# Interface edits in a minibinder against TraB

An aspartate lying between a methionine and a tyrosine along one helix marked the binding site on the conjugal transfer protein TraB from Streptomyces albidoflavus. The starting binder, 77 residues long, laid two helices across this mostly helical surface. Every structure and binding outcome described here was computed, and none was measured.

Target sequence: MSTDYSSVQRKLRILAKDMDNAAEDLAMMRRRMKADAGYALVTVDDLADANVSDSYVYLTGEVANQLGAAVTRVRDAQSAAEGGASAARAAGRVHRRKYGELHEIRTARTGSRGKTPKPGFFEE

Starting binder: MSDDDDDDDERRLFRRLLRILQKRRSWLQSQLDAFERRREDDGDDGSEDDEDRKDHIEKAYDLIDDRIDELEDFLDD

Predicted complex (target, then binder):
Amino acid sequence: MSTDYSSVQRKLRILAKDMDNAAEDLAMMRRRMKADAGYALVTVDDLADANVSDSYVYLTGEVANQLGAAVTRVRDAQSAAEGGASAARAAGRVHRRKYGELHEIRTARTGSRGKTPKPGFFEE
Amino acid sequence: MSDDDDDDDERRLFRRLLRILQKRRSWLQSQLDAFERRREDDGDDGSEDDEDRKDHIEKAYDLIDDRIDELEDFLDD
Repeated sequence: MSTDYSSVQRKLRILAKDMDNAAEDLAMMRRRMKADAGYALVTVDDLADANVSDSYVYLTGEVANQLGAAVTRVRDAQSAAEGGASAARAAGRVHRRKYGELHEIRTARTGSRGKTPKPGFFEE
Repeated sequence: MSDDDDDDDERRLFRRLLRILQKRRSWLQSQLDAFERRREDDGDDGSEDDEDRKDHIEKAYDLIDDRIDELEDFLDD
């Protein structure tokens, strides 16, 4: 349907909240993946202590390294989600600054008088 | 002999590690699927921060997916 001031403000608040929730989910996953990297490092030590082939030890070490790199990527994704939330809030402030006064005027006139403004008032 | 017993323990550890990686890959895939659903709903309006977030998740997915492929090849299963 048509977009109005309140609808834009609501959409920006929802976007910011969604980005905050995404950042929280990414933070939780980052912690879990960091624990997985630690488990892989312990597994490397266990395999080396068991005198298994160097191929197994090497492959497990590469898993640990790649899990560490993935943790870094998830942390950076978390930072991007936090930036998105901040940007949505900033957009909401700009939108309110540009259009909020007009919205207050229109809401006050509709609520107390029940009439539209005179035609010449808004034509300019 | 004892080498054969060590191989069974090694394979068990590798299968556990593979299961962990598969769980993380699945979570990362669900995040990428959510990006596609939001893009379809909102059209083609990715913000710079959303694109950065998607890019980092894709790279994390690729890193984990490459290790899964290598472990599967090594395990012969």

That aspartate, target D36, formed a salt bridge with R24 on binder helix 1. Each round edited the best binder so far, called the parent, and was judged against it.

## 1. F to Y at position 14

With F changed to Y at position 14, the binder was predicted to bind far worse. F14, on helix 1, had rested against target Y56 and L59, and the variant could not be placed reliably. The added hydroxyl may have been costly to bury in this nonpolar patch.

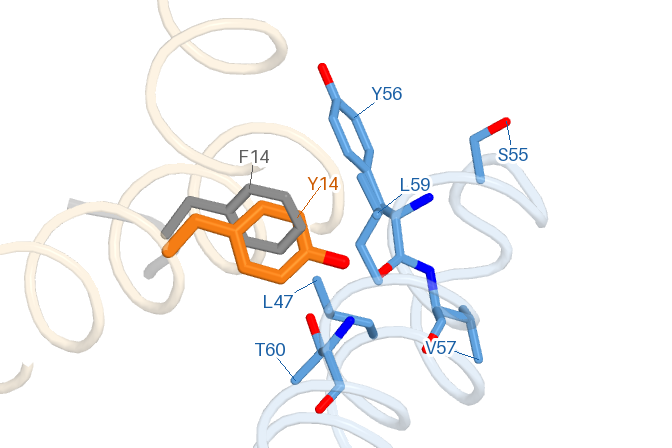
F to Y at position 14, overlaid on the parent's pose, with the old side chain gray, the new one orange and target residues including Y56 and L59 blue. Throughout, dashed lines are the polar contacts of just the one model drawn; the discussion ignores those that don't recur across predictions.

## 2. R to Y at position 67

Predicted affinity for R to Y at position 67 was severely compromised. R67, on helix 2, had lain along target E62, V63 and Q66. No dependable pose emerged with tyrosine, whose rigid ring may not have fitted where a flexible chain did.

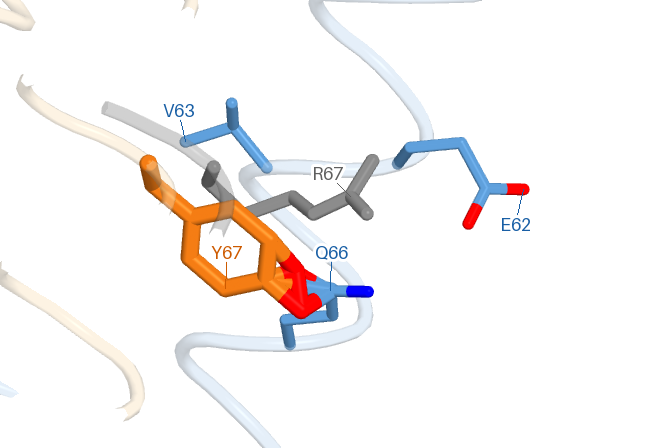
R to Y at position 67, beside target E62, V63 and Q66.

## 3. W to L at position 27

Carrying W to L at position 27, the binder was expected to bind worse than the parent. W27, on helix 1, had covered target D25, L26 and M29. The variant's placement was uncertain, but leucine probably covered less of this surface than the broad indole ring.

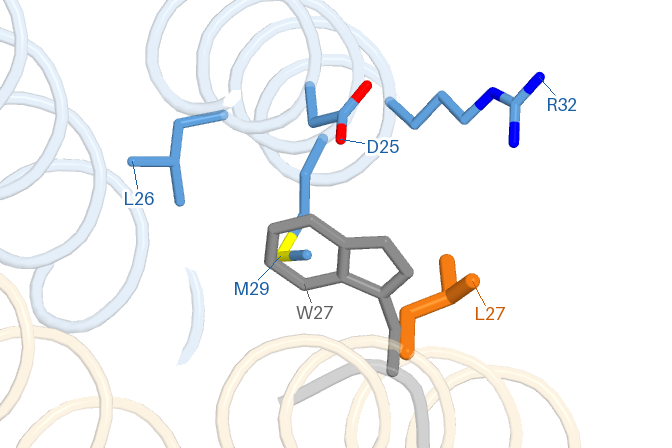
W to L at position 27, beside target D25, L26, M29 and R32.

## 4. D to H at position 49

When D was changed to H at position 49, predicted binding improved, and the edit was kept. D49, on helix 2, had touched target G83 and G84 and hydrogen bonded to the G84 backbone. Histidine kept the packing without the bond, suggesting that a flat ring suited the surface left open by glycines. Elsewhere, binder L13 and H56 lost contact with target T43 and R73, respectively, and binder R24 neared the like-charged target R32.

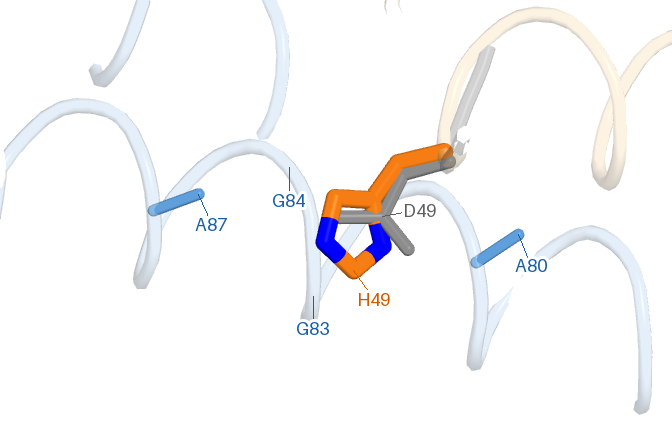
D to H at position 49, beside target A80, G83, G84 and A87.

## 5. W to V at position 27

Modelled affinity for W to V at position 27 was reduced. The parent's tryptophan reached target L26 and M29, whereas valine reached only M29. Binder L28 gained contact with that methionine, and binder F74 lost target S55. As with leucine, a smaller side chain seemed a poor substitute.

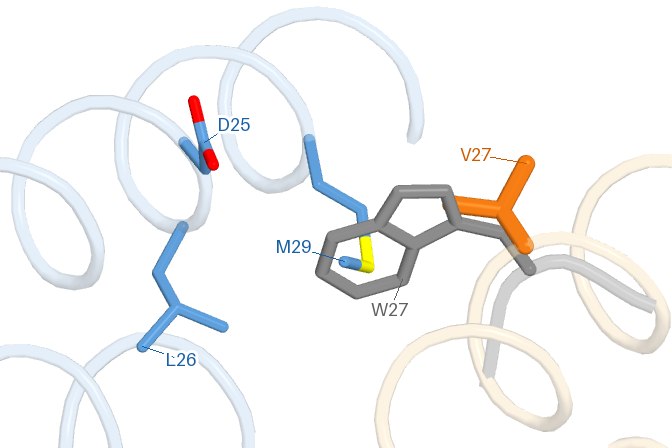
W to V at position 27, beside target D25, L26 and M29.

## 6. R to W at position 67

Carrying R to W at position 67, the binder was predicted to bind far worse than the parent. Arginine's contacts with target E62, V63 and Q66 gave way to an uncertain pose. Together with the tyrosine result, this suggested little room for an aromatic ring.

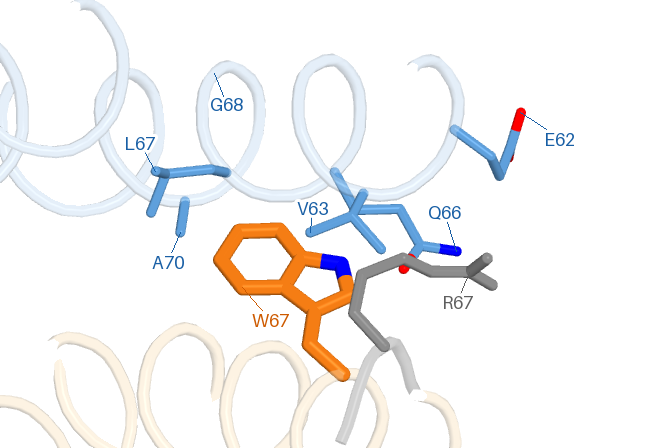
R to W at position 67, with target residues including E62, V63 and Q66.

## 7. I to L at position 57 and L to E at position 63

With I to L at position 57 and L to E at position 63, the binder was expected to bind worse. On helix 2, L57 kept isoleucine's contact with target L26 and added A77. Binder E63 gave up leucine's packing against target A69 and A70, instead touching Q66 and forming a salt bridge with R73. Lost nonpolar cover may have outweighed the charge pair, although neither edit was tested alone.

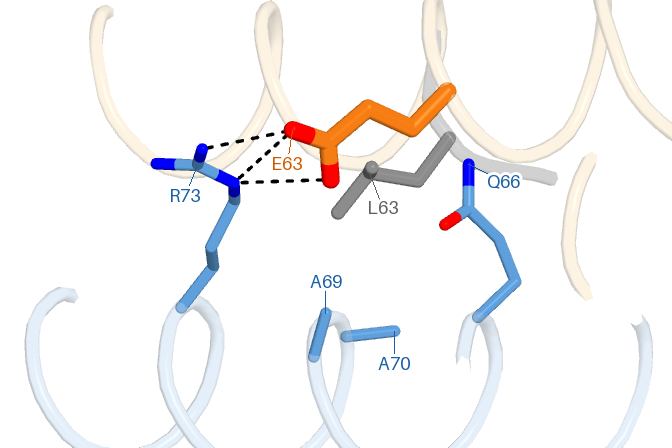
L to E at position 63, beside target Q66, A69, A70 and R73.

## 8. I to H at position 20 and L to M at position 63

Computed affinity for I to H at position 20 with L to M at position 63 fell sharply. Binder I20 had touched target D36 and Y39, while binder L63 covered target A69 and A70. Without a reliable pose, the contacts could not explain the loss or assign it to either edit.

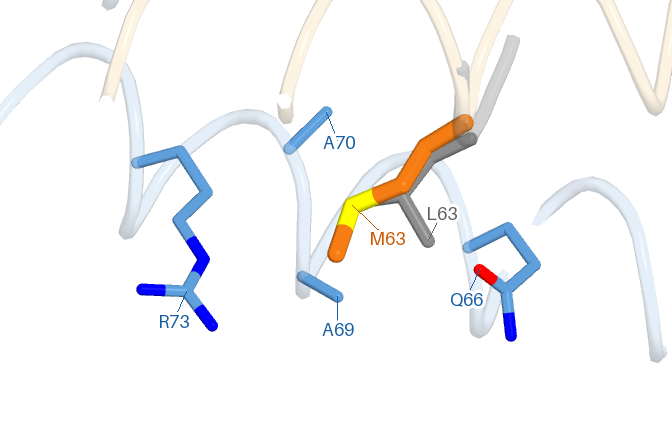
L to M at position 63, beside target Q66, A69, A70 and R73.

## 9. L to F at position 17

Carrying L to F at position 17, the binder was predicted to bind better and became the parent. On helix 1, leucine had met target Y39, A40 and T60. Phenylalanine retained these and reached T43 and V63, apparently filling the space between target helices more fully. Binder L13 regained target T43 and binder R38 formed a salt bridge with target D18, while binder L21 lost target V63.

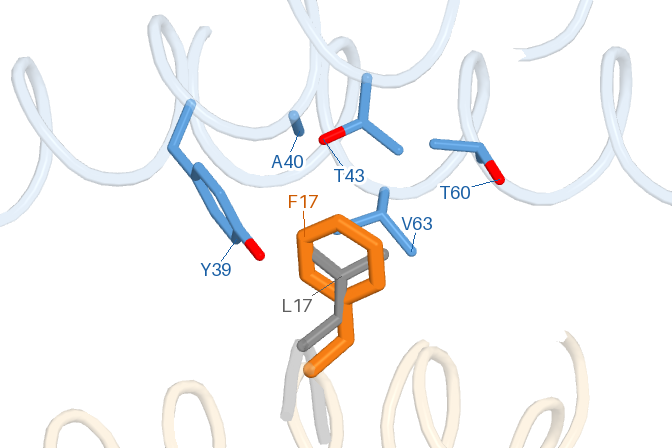
L to F at position 17, among target Y39, A40, T43, T60 and V63.

## 10. W to R at position 27

When W was changed to R at position 27, predicted binding became far worse. Tryptophan had spanned target D25, L26 and M29, and arginine yielded no trustworthy pose. Despite the nearby target aspartate, a positive charge apparently could not replace the aromatic face.

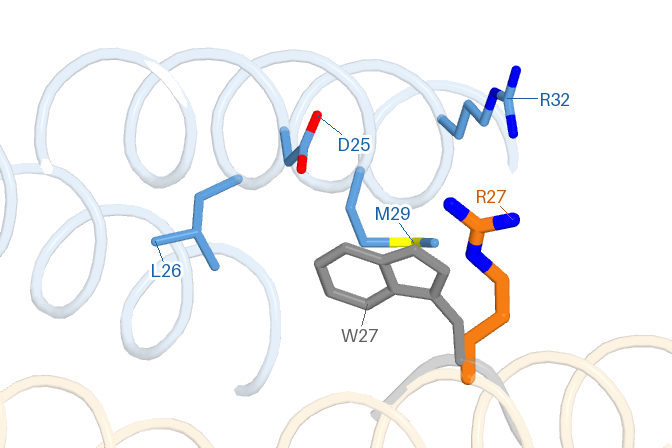
W to R at position 27, overlaid on the parent's pose beside target D25, L26, M29 and R32.

## 11. R to A at position 67

Predicted affinity for R to A at position 67 improved, and the edit was carried forward. Arginine had contacted target E62, V63 and Q66, with a salt bridge to E62. Alanine touched only Q66, adding a backbone hydrogen bond to it. Binder I64 and L71 gained target L67 and L59, respectively, so the small side chain may have let helix 2 settle more snugly. The gain came even though binder E70 neared the like-charged target E62, binder F17 lost target V63, and binder R38 lost its salt bridge.

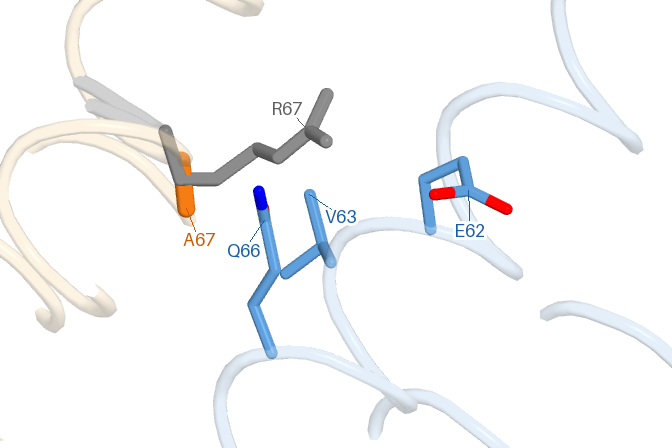
R to A at position 67, beside target E62, V63 and Q66.

## 12. H to S at position 49

Carrying H to S at position 49, the binder was expected to bind far worse than the parent. Serine exchanged histidine's packing against target G83 and G84 for hydrogen bonds to the backbone of A80 and G84. As in the comparison with aspartate, covering the glycines with a ring seemed worth more than bonding to the backbone.

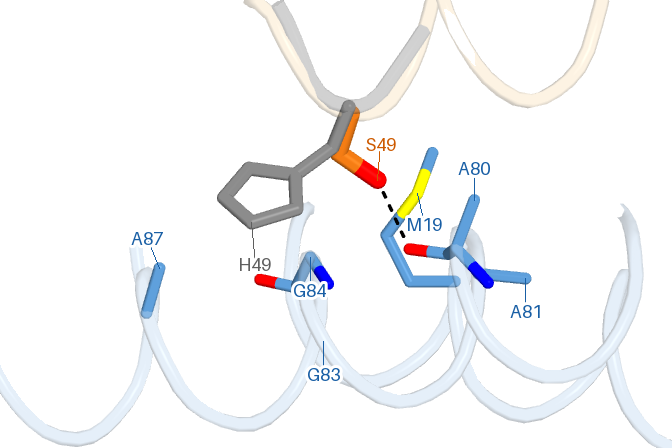
H to S at position 49, with target residues including A80, G83 and G84.

## 13. K to W at position 59

With K changed to W at position 59, the binder was predicted to bind far worse. Lysine, on helix 2, had lain against target R73 despite their shared charge. Tryptophan kept that contact and removed the repulsion, so the contacts did not explain the loss.

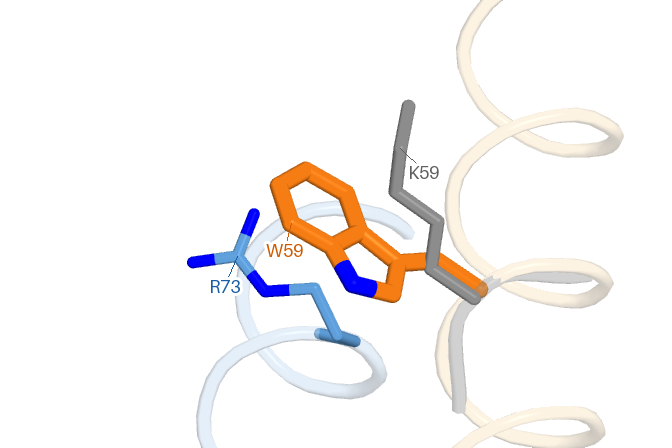
K to W at position 59, beside target R73.

## 14. I to N at position 20 and A to F at position 60

Modelled affinity for I to N at position 20 with A to F at position 60 was severely compromised. Binder I20 had rested on target D36, and binder A60 on target A70. The variant had no convincing placement. Lost nonpolar packing at position 20, crowding at position 60, or both could have been responsible.

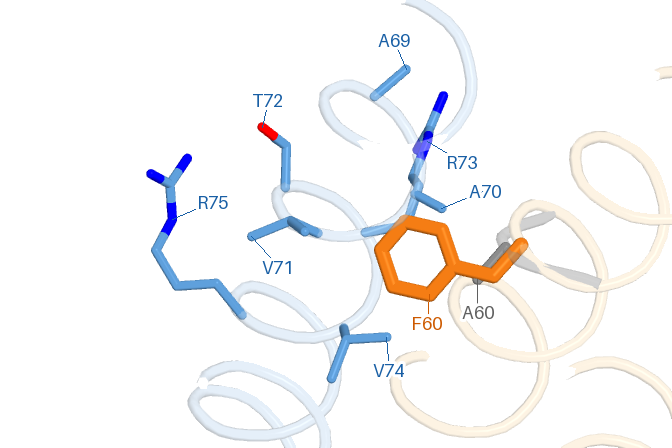
A to F at position 60, overlaid on the parent's pose with target residues including A70, R73 and V74.

## 15. F to K at position 17

Carrying F to K at position 17, the binder was predicted to bind far worse than the parent. Phenylalanine had nestled among target Y39, A40, T43 and T60. Lysine gave no reliable pose, plausibly because it put a charge into an uncharged pocket.

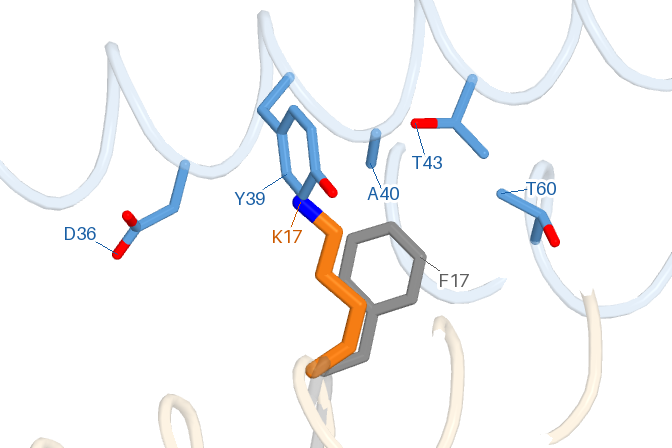
F to K at position 17, overlaid on the parent's pose among target D36, Y39, A40, T43 and T60.

## 16. H to S at position 56 and E to K at position 70

With H to S at position 56 and E to K at position 70, the binder was expected to bind better, and both helix 2 edits were kept. Serine preserved histidine's contacts with target D76 and A77, while lysine turned a repulsion with target E62 into a salt bridge. Binder D66 gained a hydrogen bond to target Q66 as binder A67 lost its own. The charge reversal offered a plausible explanation, but its effect was not isolated.

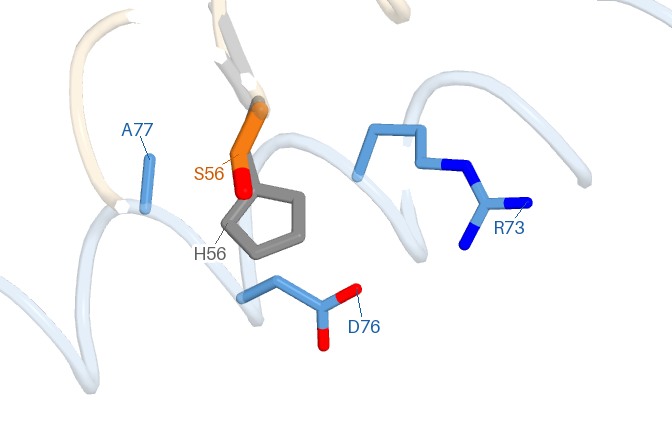
H to S at position 56, beside target R73, D76 and A77.

## 17. A to K at position 60

Computed affinity for A to K at position 60 dropped steeply. Alanine had sat against target A70, and the variant could not be positioned with confidence. Lysine was probably too long for this close approach, and nearby target R73 may have repelled it.

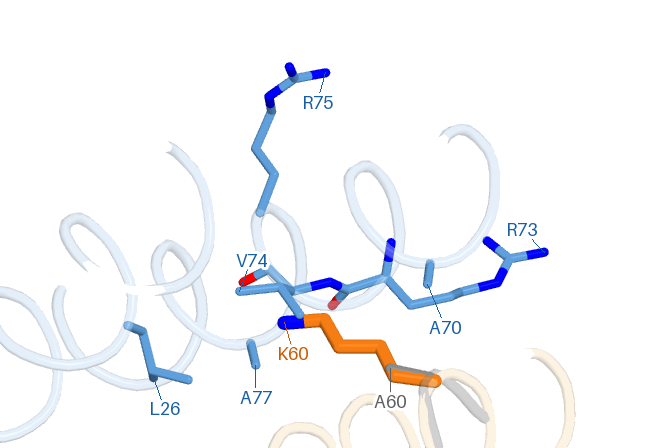
A to K at position 60, overlaid on the parent's pose with target residues including A70, R73 and V74.

## The final design and the preferences of TraB

The best design came from round 16 and was predicted to bind far better than the start, with a confidently modelled interface. It carried L to F at position 17, D to H at 49, H to S at 56, R to A at 67 and E to K at 70.

Final binder: MSDDDDDDDERRLFRRFLRILQKRRSWLQSQLDAFERRREDDGDDGSEHDEDRKDSIEKAYDLIDDAIDKLEDFLDD

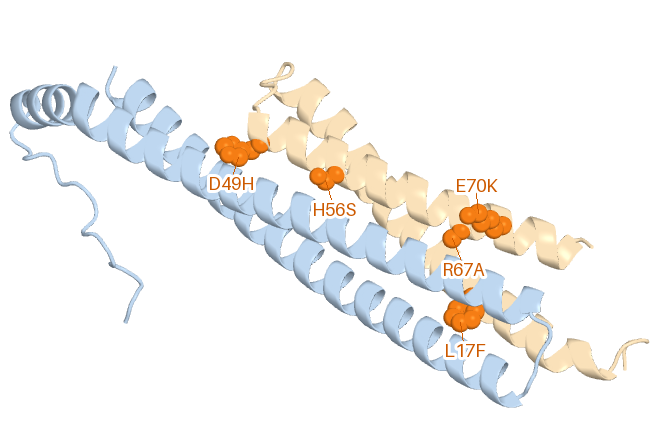
The final complex, with the target pale blue, the binder pale orange and side chains that differ from the start as orange spheres.

On binder helix 1, the predictions favored aromatic side chains: F14 against target Y56 and L59, F17 in the pocket beside target Y39, and W27 over target L26 and M29. Binder R24, never edited, retained its salt bridge with target D36. On helix 2, they favored histidine at position 49 over the target's glycines and alanine at positions 60 and 67. Support for leucine at 63, isoleucine at 20 on helix 1, and serine at 56 with lysine at 70 came only from paired edits.

The predictions disfavored a hydroxyl at binder position 14, lysine at 17 or 60, smaller or charged replacements at 27, serine at 49, tryptophan at 59 and aromatic rings at 67. Overall, they appeared to reward close fit more consistently than an added hydrogen bond or salt bridge.